The target was the tyrosine specific protein phosphatases domain-containing protein from Herpetosiphon.

Target sequence: MPTVPIPAAYWVLPNRLLAGEHPMLQDKEPLHVRLQRFSAANISLFIDLTEQDETHELGDYLAAFQQVQLNQQPVPIRYHAPIPDMQVPSIVQMQAILARIIVALDQQRTVYVHCWGGLGRTGTVLGCLLIQHGWEYTEALAHIAALRQGSRDERYPSPSNDLQRQFIADWRNHIV

Starting minibinder sequence: MTFEEEKERQTESLRRFASSLVLNADEDDEVAAYLARGADGGDDSLESKIARVLRAFLRLFDELSS

Modelled complex:
């Protein structure tokens, strides 16, 4: 697996699809160093699953990325698809999220999917992505857990609760 | 269910998802632009757009399975 920009991130598809926590969450290093590592990973699309109330104190992360970007790097874009914490999206919203990820990957973008902690809402999106592509429910959840091995929060479940797991389990019914 | 029957069912499921994406493309400017760019001298019919999206889904299927 390629190097991850932060300890709480993991590659779903090497150099193509990354998942993890909110890019602006502070840890022990200066924020600009952290953001430079995201830029070095060539992230050009952020799928932001957070609600504005939960993140307004973190500031506008696209503006922060523009301050640290190297000359000639493409400006990243943000697709904002807010999901209430510990909840699930509507069926239509999940379809839109998956569509945007797949289109971006076909356009050769490197995509970062995040919520606040990178566990619940992020795991729900990844689970549905796998089900959409023919994975069986138990297999999909086991694969997400395997992808997260070595990440900071590997010991916590992703997705986080039974409502989110049931949404993934039911996703097969919405694509049949 | 045999492997071939399951693969056929999955391809049809991805085709239905591709159809929905194309029919609702105007709700996302990036998706709309993606579909428009694929018409550079080729067929820009509904069927052609659906086939393009289905190929993208099938490529991702291969990546996720590898």
């Amino acid at each position: 697996m390629p190097t991850v920009p932060i300890p709480a991130a993991y590659w779903v598809l090497p150099n193509r699809l990354l998942a993890g926590e909110h890019p602006m969450l502070q840890d022990k290093e200066p924020l600009h160093v952290r953001l430079q590592r995201f830029s070095a990973a060539n992230i050009s699309l952020f799928i932001d699953l957070t609600e504005q109330d939960e993140t307004h104190e973190l500031g506008d992360y696209l503006a922060a990325f523009q301050q640290v970007q190297l000359n000639q790097q493409p400006v990243p874009i943000r697709y904002h698809a807010p999901i209430p914490d510990m909840q699930v999206p509507s069926i239509v919203q999940m379809q839109a999220i998956l569509a945007r990820i797949i289109v971006a990957l076909d356009q050769q973008r490197t995509v970062y999917v995040h919520c606040w902690g990178g566990l619940g809402r992020t795991g729900t999106v990844l689970g549905c992505l796998l089900i959409q592509h023919g994975w069986e429910y138990t297999e999909a959840l086991a694969h997400i857990a395997a992808l997260r091995q070595g990440s900071r929060d590997e010991r916590y479940p992703s997705p986080s609760n039974d409502l989110q797991r049931q949404f993934i389990a039911d996703w097969r019914n919405h694509i049949v | 269910m045999t492997f071939e029957e399951e693969k056929e069912r999955q391809t049809e499921s991805l085709r239905r998802f591709a159809s929905s994406l194309v029919l609702n493309a105007d709700e996302d400017d990036e998706v709309a632009a993606y579909l428009a760019r694929g018409a550079d001298g080729g067929d820009d019919s509904l069927e052609s757009k659906i086939a393009r999206v289905l190929r993208a889904f099938l490529r991702l299927f291969d990546e996720l399975s590898s």

All structures and binding effects described here were computed, and none was measured.

## Round 1: L14V, D28L

In the starting binder, L14 on helix 1 rested against target Q132, and loop residue D28 formed a salt bridge with target R100. Swapping them to valine and leucine was predicted to strongly disfavor binding, so the starting design remained the parent sequence.

The variant could not be placed reliably on the target. Leucine cannot pair with arginine's charge, and valine has less reach than leucine, so either swap may have been responsible.

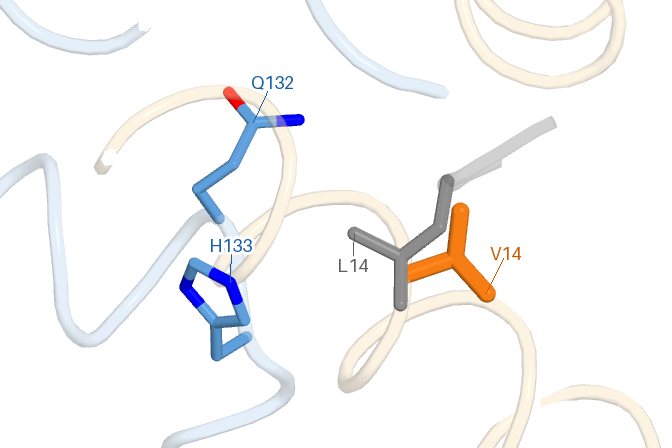
L14V near target Q132 and H133, with the variant laid onto the parent's pose (old side chain gray, new orange, target residues blue). Here and below, any dashes link polar atoms that lie close in one sampled model; the text counts only contacts that most of the models share.

## Round 2: R9A, F57Q

Binder R9 on helix 1 sat near another positive charge, target R172, while F57 on helix 3 lay against target I102. The two swaps were evaluated together, and the prediction was strongly favorable. Both entered the parent sequence.

A9 made no lasting contact, Q57 still met target I102, and binder F17 now reached that isoleucine too. Relief of charge repulsion is a plausible reason for the gain, though repacking around target I102 may also have contributed.

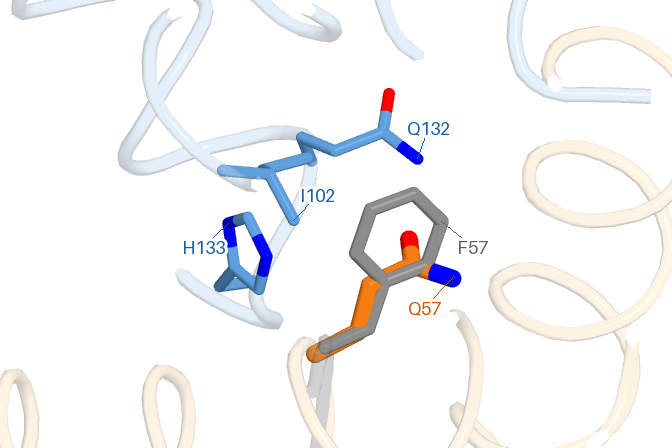
F57Q with target I102, Q132 and H133.

## Round 3: S13V, R59K, L64Y

Binder S13 on helix 1 hydrogen-bonded to the backbone of target I175. On helix 3, R59 paired with target D106, and L64 nestled among target L13, L130 and H133. Against the parent sequence, the variant's predicted binding was judged far worse, and it was dropped.

V13 touched target I175 without the hydrogen bond, and K59 kept the salt bridge. Y64 added target L129 and W135 to the leucine's contacts. Binder Q57 gained a hydrogen bond to target Q132, while E63 lost its packing against target L13. More contact did not help, perhaps because tyrosine was too bulky or the serine's bond mattered.

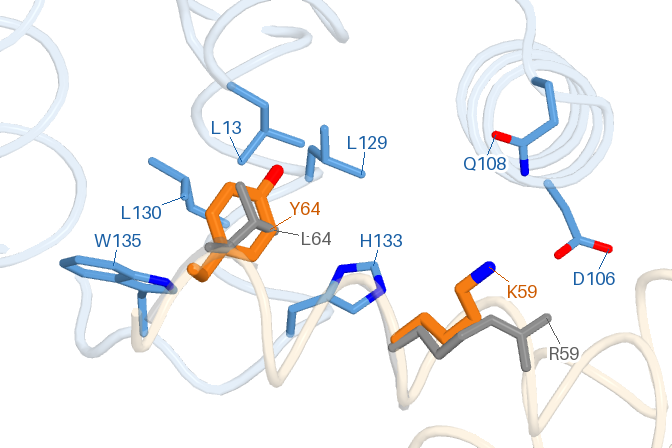
L64Y and R59K with target L13, D106, L129, L130, H133 and W135.

## Round 4: R59M, F61S

Both swaps fell on binder helix 3, where R59 bridged to target D106 and F61 covered target H133 and G134. The variant was modelled as a severely compromised binder and was not kept.

No trustworthy complex emerged. Methionine removed a charge pair and serine a broad aromatic surface, which together may have loosened the helix's hold on the target.

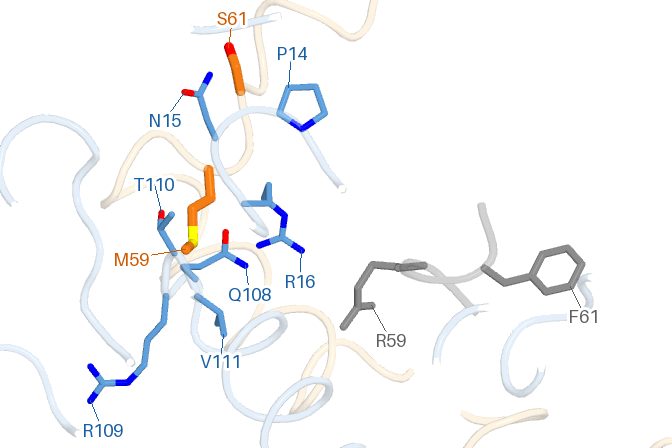
R59M and F61S laid onto the parent's pose, with target residues including R16, Q108 and R109.

## Round 5: Q10M, S65N

Binder Q10 on helix 1 leaned on target G134, and S65 at the end of helix 3 grazed target W135. The swaps had a neutral influence on predicted binding, and the parent sequence stood.

M10 only brushed target Q132 and G134. N65 hydrogen-bonded to the backbone of target H133, while binder L64 lost contact with target L130. Small gains and losses may have cancelled.

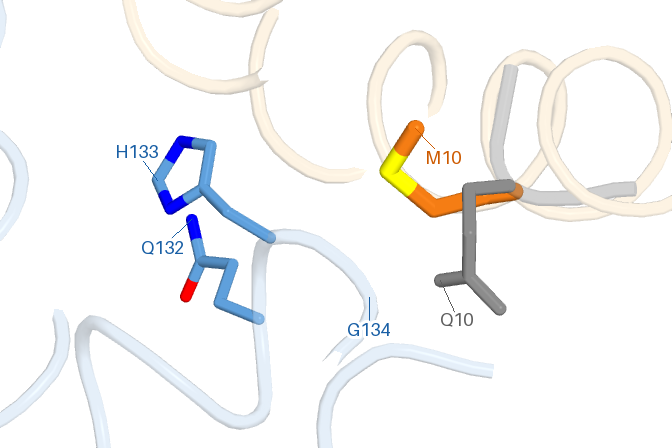
Q10M with target Q132, H133 and G134.

## Round 6: Q10N, L14Y

Binder Q10 and L14, a turn apart on helix 1, contacted target G134 and Q132 respectively. The computed call on these swaps was strongly unfavorable, and neither was retained.

The binder shifted on the target, leaving N10 and Y14 without stable partners. The shorter amide may have fallen short, or the large ring may not have fitted where leucine had.

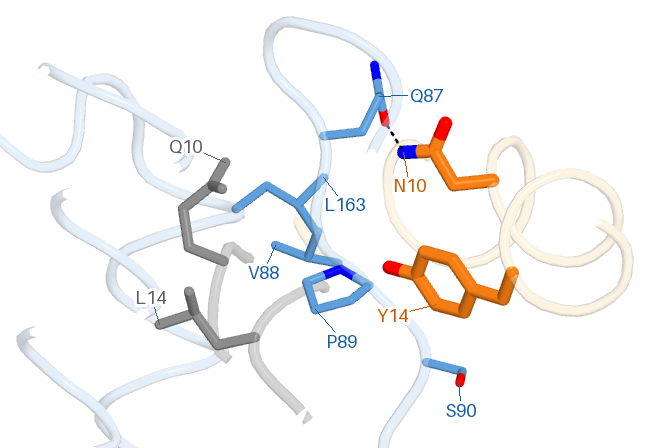
Q10N and L14Y with the old binder laid onto the new pose, near target Q87, V88, P89, S90 and L163.

## Round 7: E12L, Q57V, L64Y

Binder E12 on helix 1 had no regular partner, Q57 lay against target I102, and L64 met target L13, L130 and H133. Compared with the parent sequence, the variant was predicted to bind far worse and was discarded.

Binder L12 stayed out of contact, and V57 kept target I102. Y64 touched target L129 in place of L130. Elsewhere, binder L60 traded target H133 for I102, F17 lost target Q95, and E63 again stopped packing against target L13. This second poor result with L64Y suggested that tyrosine crowded the site, although it was never tested alone.

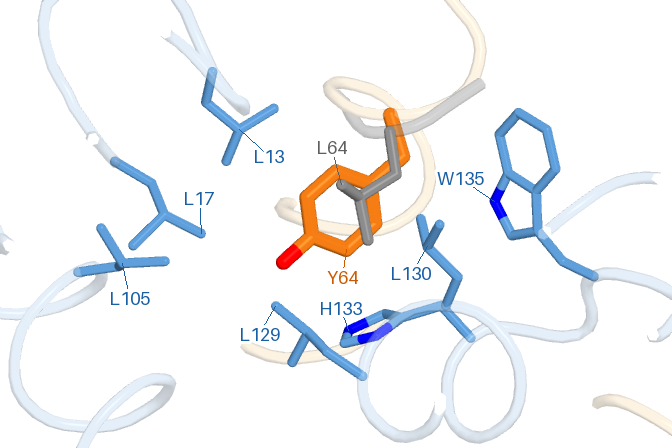
L64Y with target residues including L13, L129, L130 and H133.

## Round 8: E6K, R37E, S65N

Binder E6 on helix 1 had no consistent contact, R37 on helix 2 skimmed target Q107, and S65 lightly touched target W135. In the predictions, the variant behaved as an improved binder, and all three swaps joined the parent sequence.

K6 settled against target G134, while E37 still only skimmed target Q107. N65 hydrogen-bonded to the target's H133 backbone and to W135, and also packed against that tryptophan. Binder L64 exchanged target L130 for L129. A better grip on the target loop at G134 and W135 could explain the gain, but S65N had also been in the neutral round 5 variant, and no single swap could be credited.

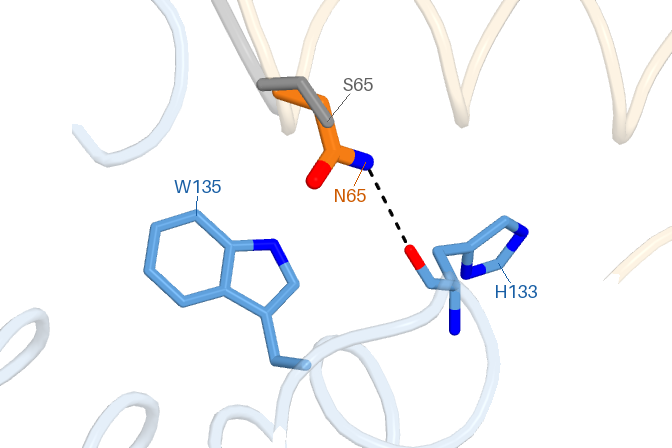
S65N with target H133 and W135.

## Round 9: L21V, A25G

On binder helix 1, L21 sat against target A99, and A25 had no settled contact. Trimming both side chains was predicted to have a neutral influence on binding, and the parent sequence was unchanged.

V21 still reached target A99, and G25 remained free. A smaller hydrophobic residue apparently sufficed at position 21.

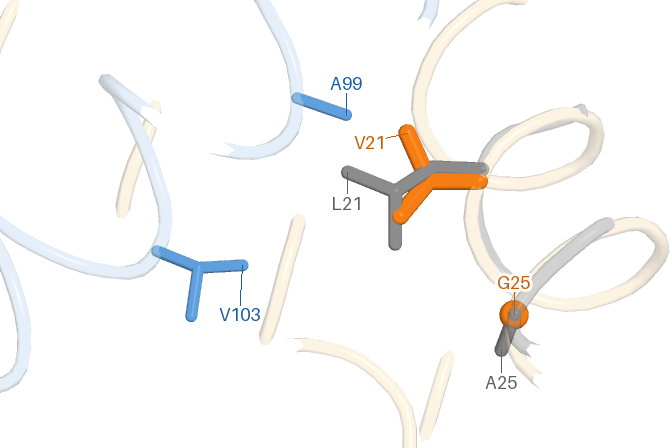
L21V and A25G with target A99 and V103.

## Round 10: Q10R, L14E, E63Q

Binder Q10 now hydrogen-bonded to the backbone of target Q132 and lay against target H133 and G134. L14 also met target Q132, while E63 on helix 3 touched target L13 and formed a salt bridge with target R16. The predicted effect of the swaps was strongly unfavorable, and they were set aside.

The binder moved, and none of the new residues held a contact. Binder R16 also lost target V176, and L64 lost target L129. Placing a charge at hydrophobic position 14 and removing the salt bridge are plausible causes, though arginine at position 10 could have contributed.

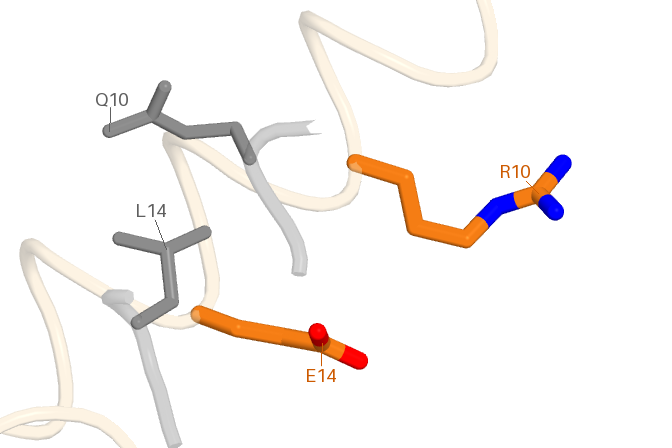
Q10R and L14E with the old binder laid onto the new pose and no target residue near enough to draw.

## Round 11: L21V, L46K

Binder L21 contacted target A99, whereas L46 on helix 3 did not steadily engage the target. The variant's computed binding was judged equivalent to that of the parent sequence, which stayed in place.

Valine again preserved the contact with target A99. K46 found no partner, which probably explains why its added charge mattered little.

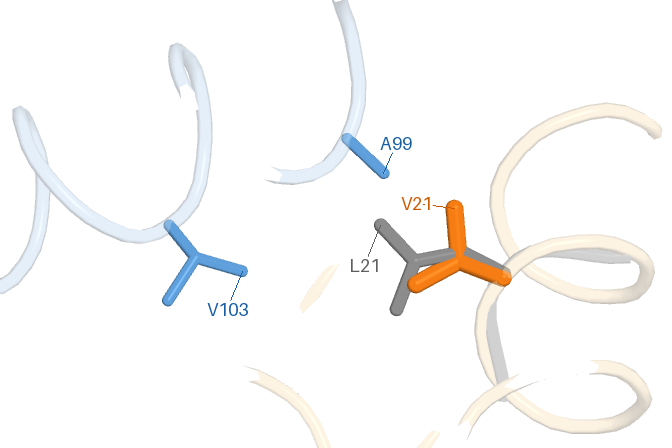
L21V with target A99 and V103.

## Round 12: D40E, S66A

Neither binder D40, in a loop, nor S66, at the chain's end, had a persistent target contact. The variant was modelled as a binder equivalent to the parent sequence and was not adopted.

E40 and A66 made no lasting contacts either, so these mild swaps presumably left the interface undisturbed.

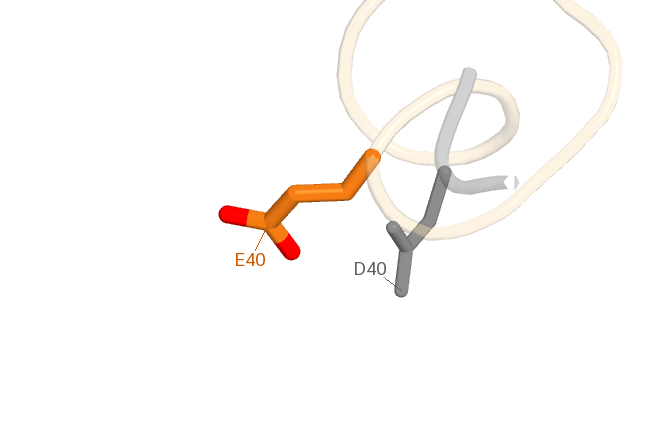
D40E, with no target residue near enough to draw.

## Round 13: Q10M, S19A, S20I

On binder helix 1, Q10 engaged target Q132 through G134, S19 had no steady partner, and S20 grazed target Q95. The swaps were neutral for predicted binding and were not carried forward.

M10 kept only target G134, A19 stayed free, and I20 remained at the edge of target Q95. Binder K6 gained a hydrogen bond to the backbone of target G134, which may have offset the one lost with the glutamine.

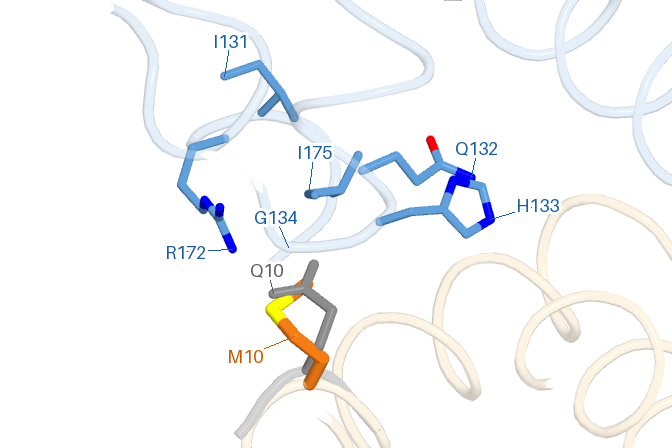
Q10M with target residues including Q132, H133 and G134.

## Round 14: Q10M, S20I, L21V

In the parent sequence, Q10 held target Q132 through G134, S20 brushed target Q95, and L21 rested on target A99. This combination was evaluated, and the computed call was neutral, leaving the parent sequence as it was.

M10 touched target G134, I20 now packed against target Q95, and V21 kept target A99. Binder K6 and R16 gained hydrogen bonds to the backbones of target G134 and V176 respectively. Meanwhile, L64 lost target L129 and N65 let go of target W135, suggesting that those contacts were dispensable or had been compensated.

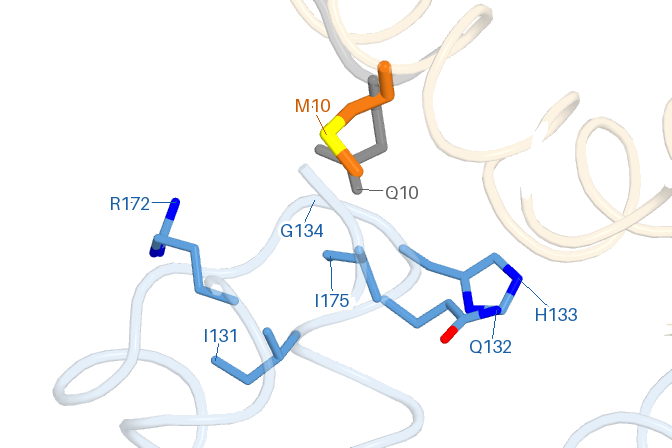
Q10M with target I131 through G134, R172 and I175.

## Round 15: Q10H, A56H, L60Q

Binder Q10 lay along target Q132 through G134. On helix 3, A56 sat against target D106, and L60 against target L105 and H133. The variant's predicted binding was judged far worse than the parent's, and it was dropped.

Its position on the target was too uncertain to assign contacts. Histidine may have been too large for the alanine's space, and glutamine too polar to replace leucine beside target L105. The effect of Q10H could not be separated.

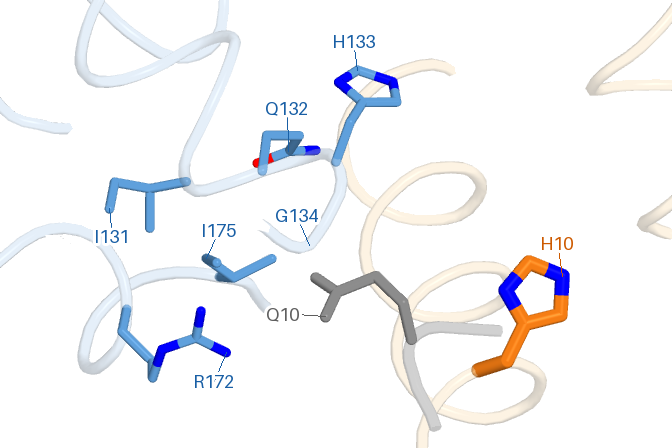
Q10H laid onto the parent's pose, with target residues including Q132, H133 and G134.

## Round 16: Q10Y, F17L, D28K

Binder Q10 met target Q132 through G134, and D28 paired with target R100. F17 on helix 1 spanned target Q95, L98, A99, I102 and Q132. The variant behaved as a badly compromised binder in the predictions and was not retained.

No dependable binding mode was found. Leucine probably could not cover the ring's broad footprint, and lysine would have put a positive charge opposite target R100. The bulk of Y10 may have added to the cost.

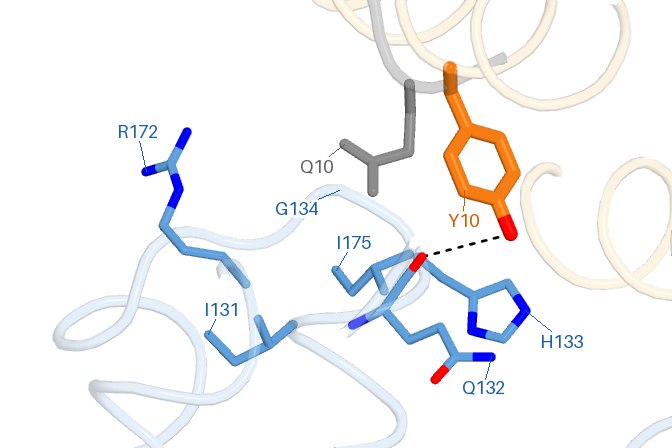
Q10Y with target residues including Q132, H133 and G134.

## Round 17: A56R, E63V, L64N

Along binder helix 3, A56 touched target D106, E63 met target L13 and paired with target R16, and L64 sat among target L13, L129 and H133. These swaps were predicted to strongly disfavor binding, and the parent sequence was kept.

The complex could not be modelled with confidence. Valine removed the charge needed for a salt bridge, asparagine brought a polar group to a largely hydrophobic site, and arginine may have been too big despite the nearby acid. Any of these could have contributed.

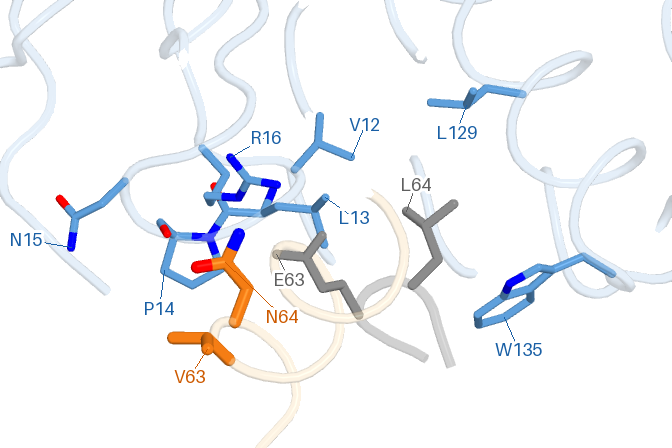
L64N and E63V laid onto the parent's pose, with target residues including L13, R16, L129 and W135.

## Final design and target preferences

The best design came from round 8 and carried E6K, R9A, R37E, F57Q and S65N. It was predicted to bind far better than the start, with a confidently modelled interface.

Final sequence: MTFEEKKEAQTESLRRFASSLVLNADEDDEVAAYLAEGADGGDDSLESKIARVLRAQLRLFDELNS

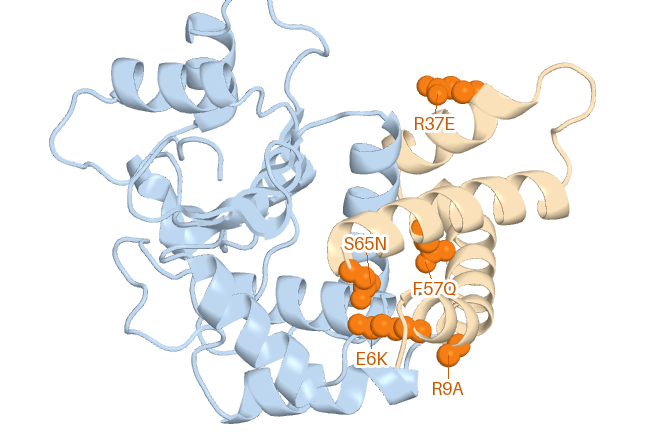
The final complex, with the target pale blue, the binder pale orange and side chains that differ from the start as orange spheres.

Every swap came with others, so the preferences at single positions are inferences. The predictions favored a hydrophobic center on the binder: aromatic F17 and F61 and leucines at 14, 60 and 64, set against the target helices bearing I102 and H133 and the strand residue L13. Small A56 sat beside target D106. Binder E30, V31 and Y34 on helix 2 also contacted the target but were never varied.

Around that center, the predictions favored complementary charges, with binder acids at 28 and 63 facing target R100 and R16, and a base at 59 facing target D106. The gains came with alanine at 9 and glutamine at 57, then with glutamate at 37 alongside lysine at 6 and asparagine at 65, both of which reached the target's G134 and W135 loop. Methionine at binder position 10, valine at 21 and several swaps outside the interface were tolerated.

The predictions argued against a positive charge near target R172, breaking the salt bridges, replacing binder L14, shrinking F17 or F61, enlarging A56, putting polar amides at 60 or 64, and using tyrosine at 64.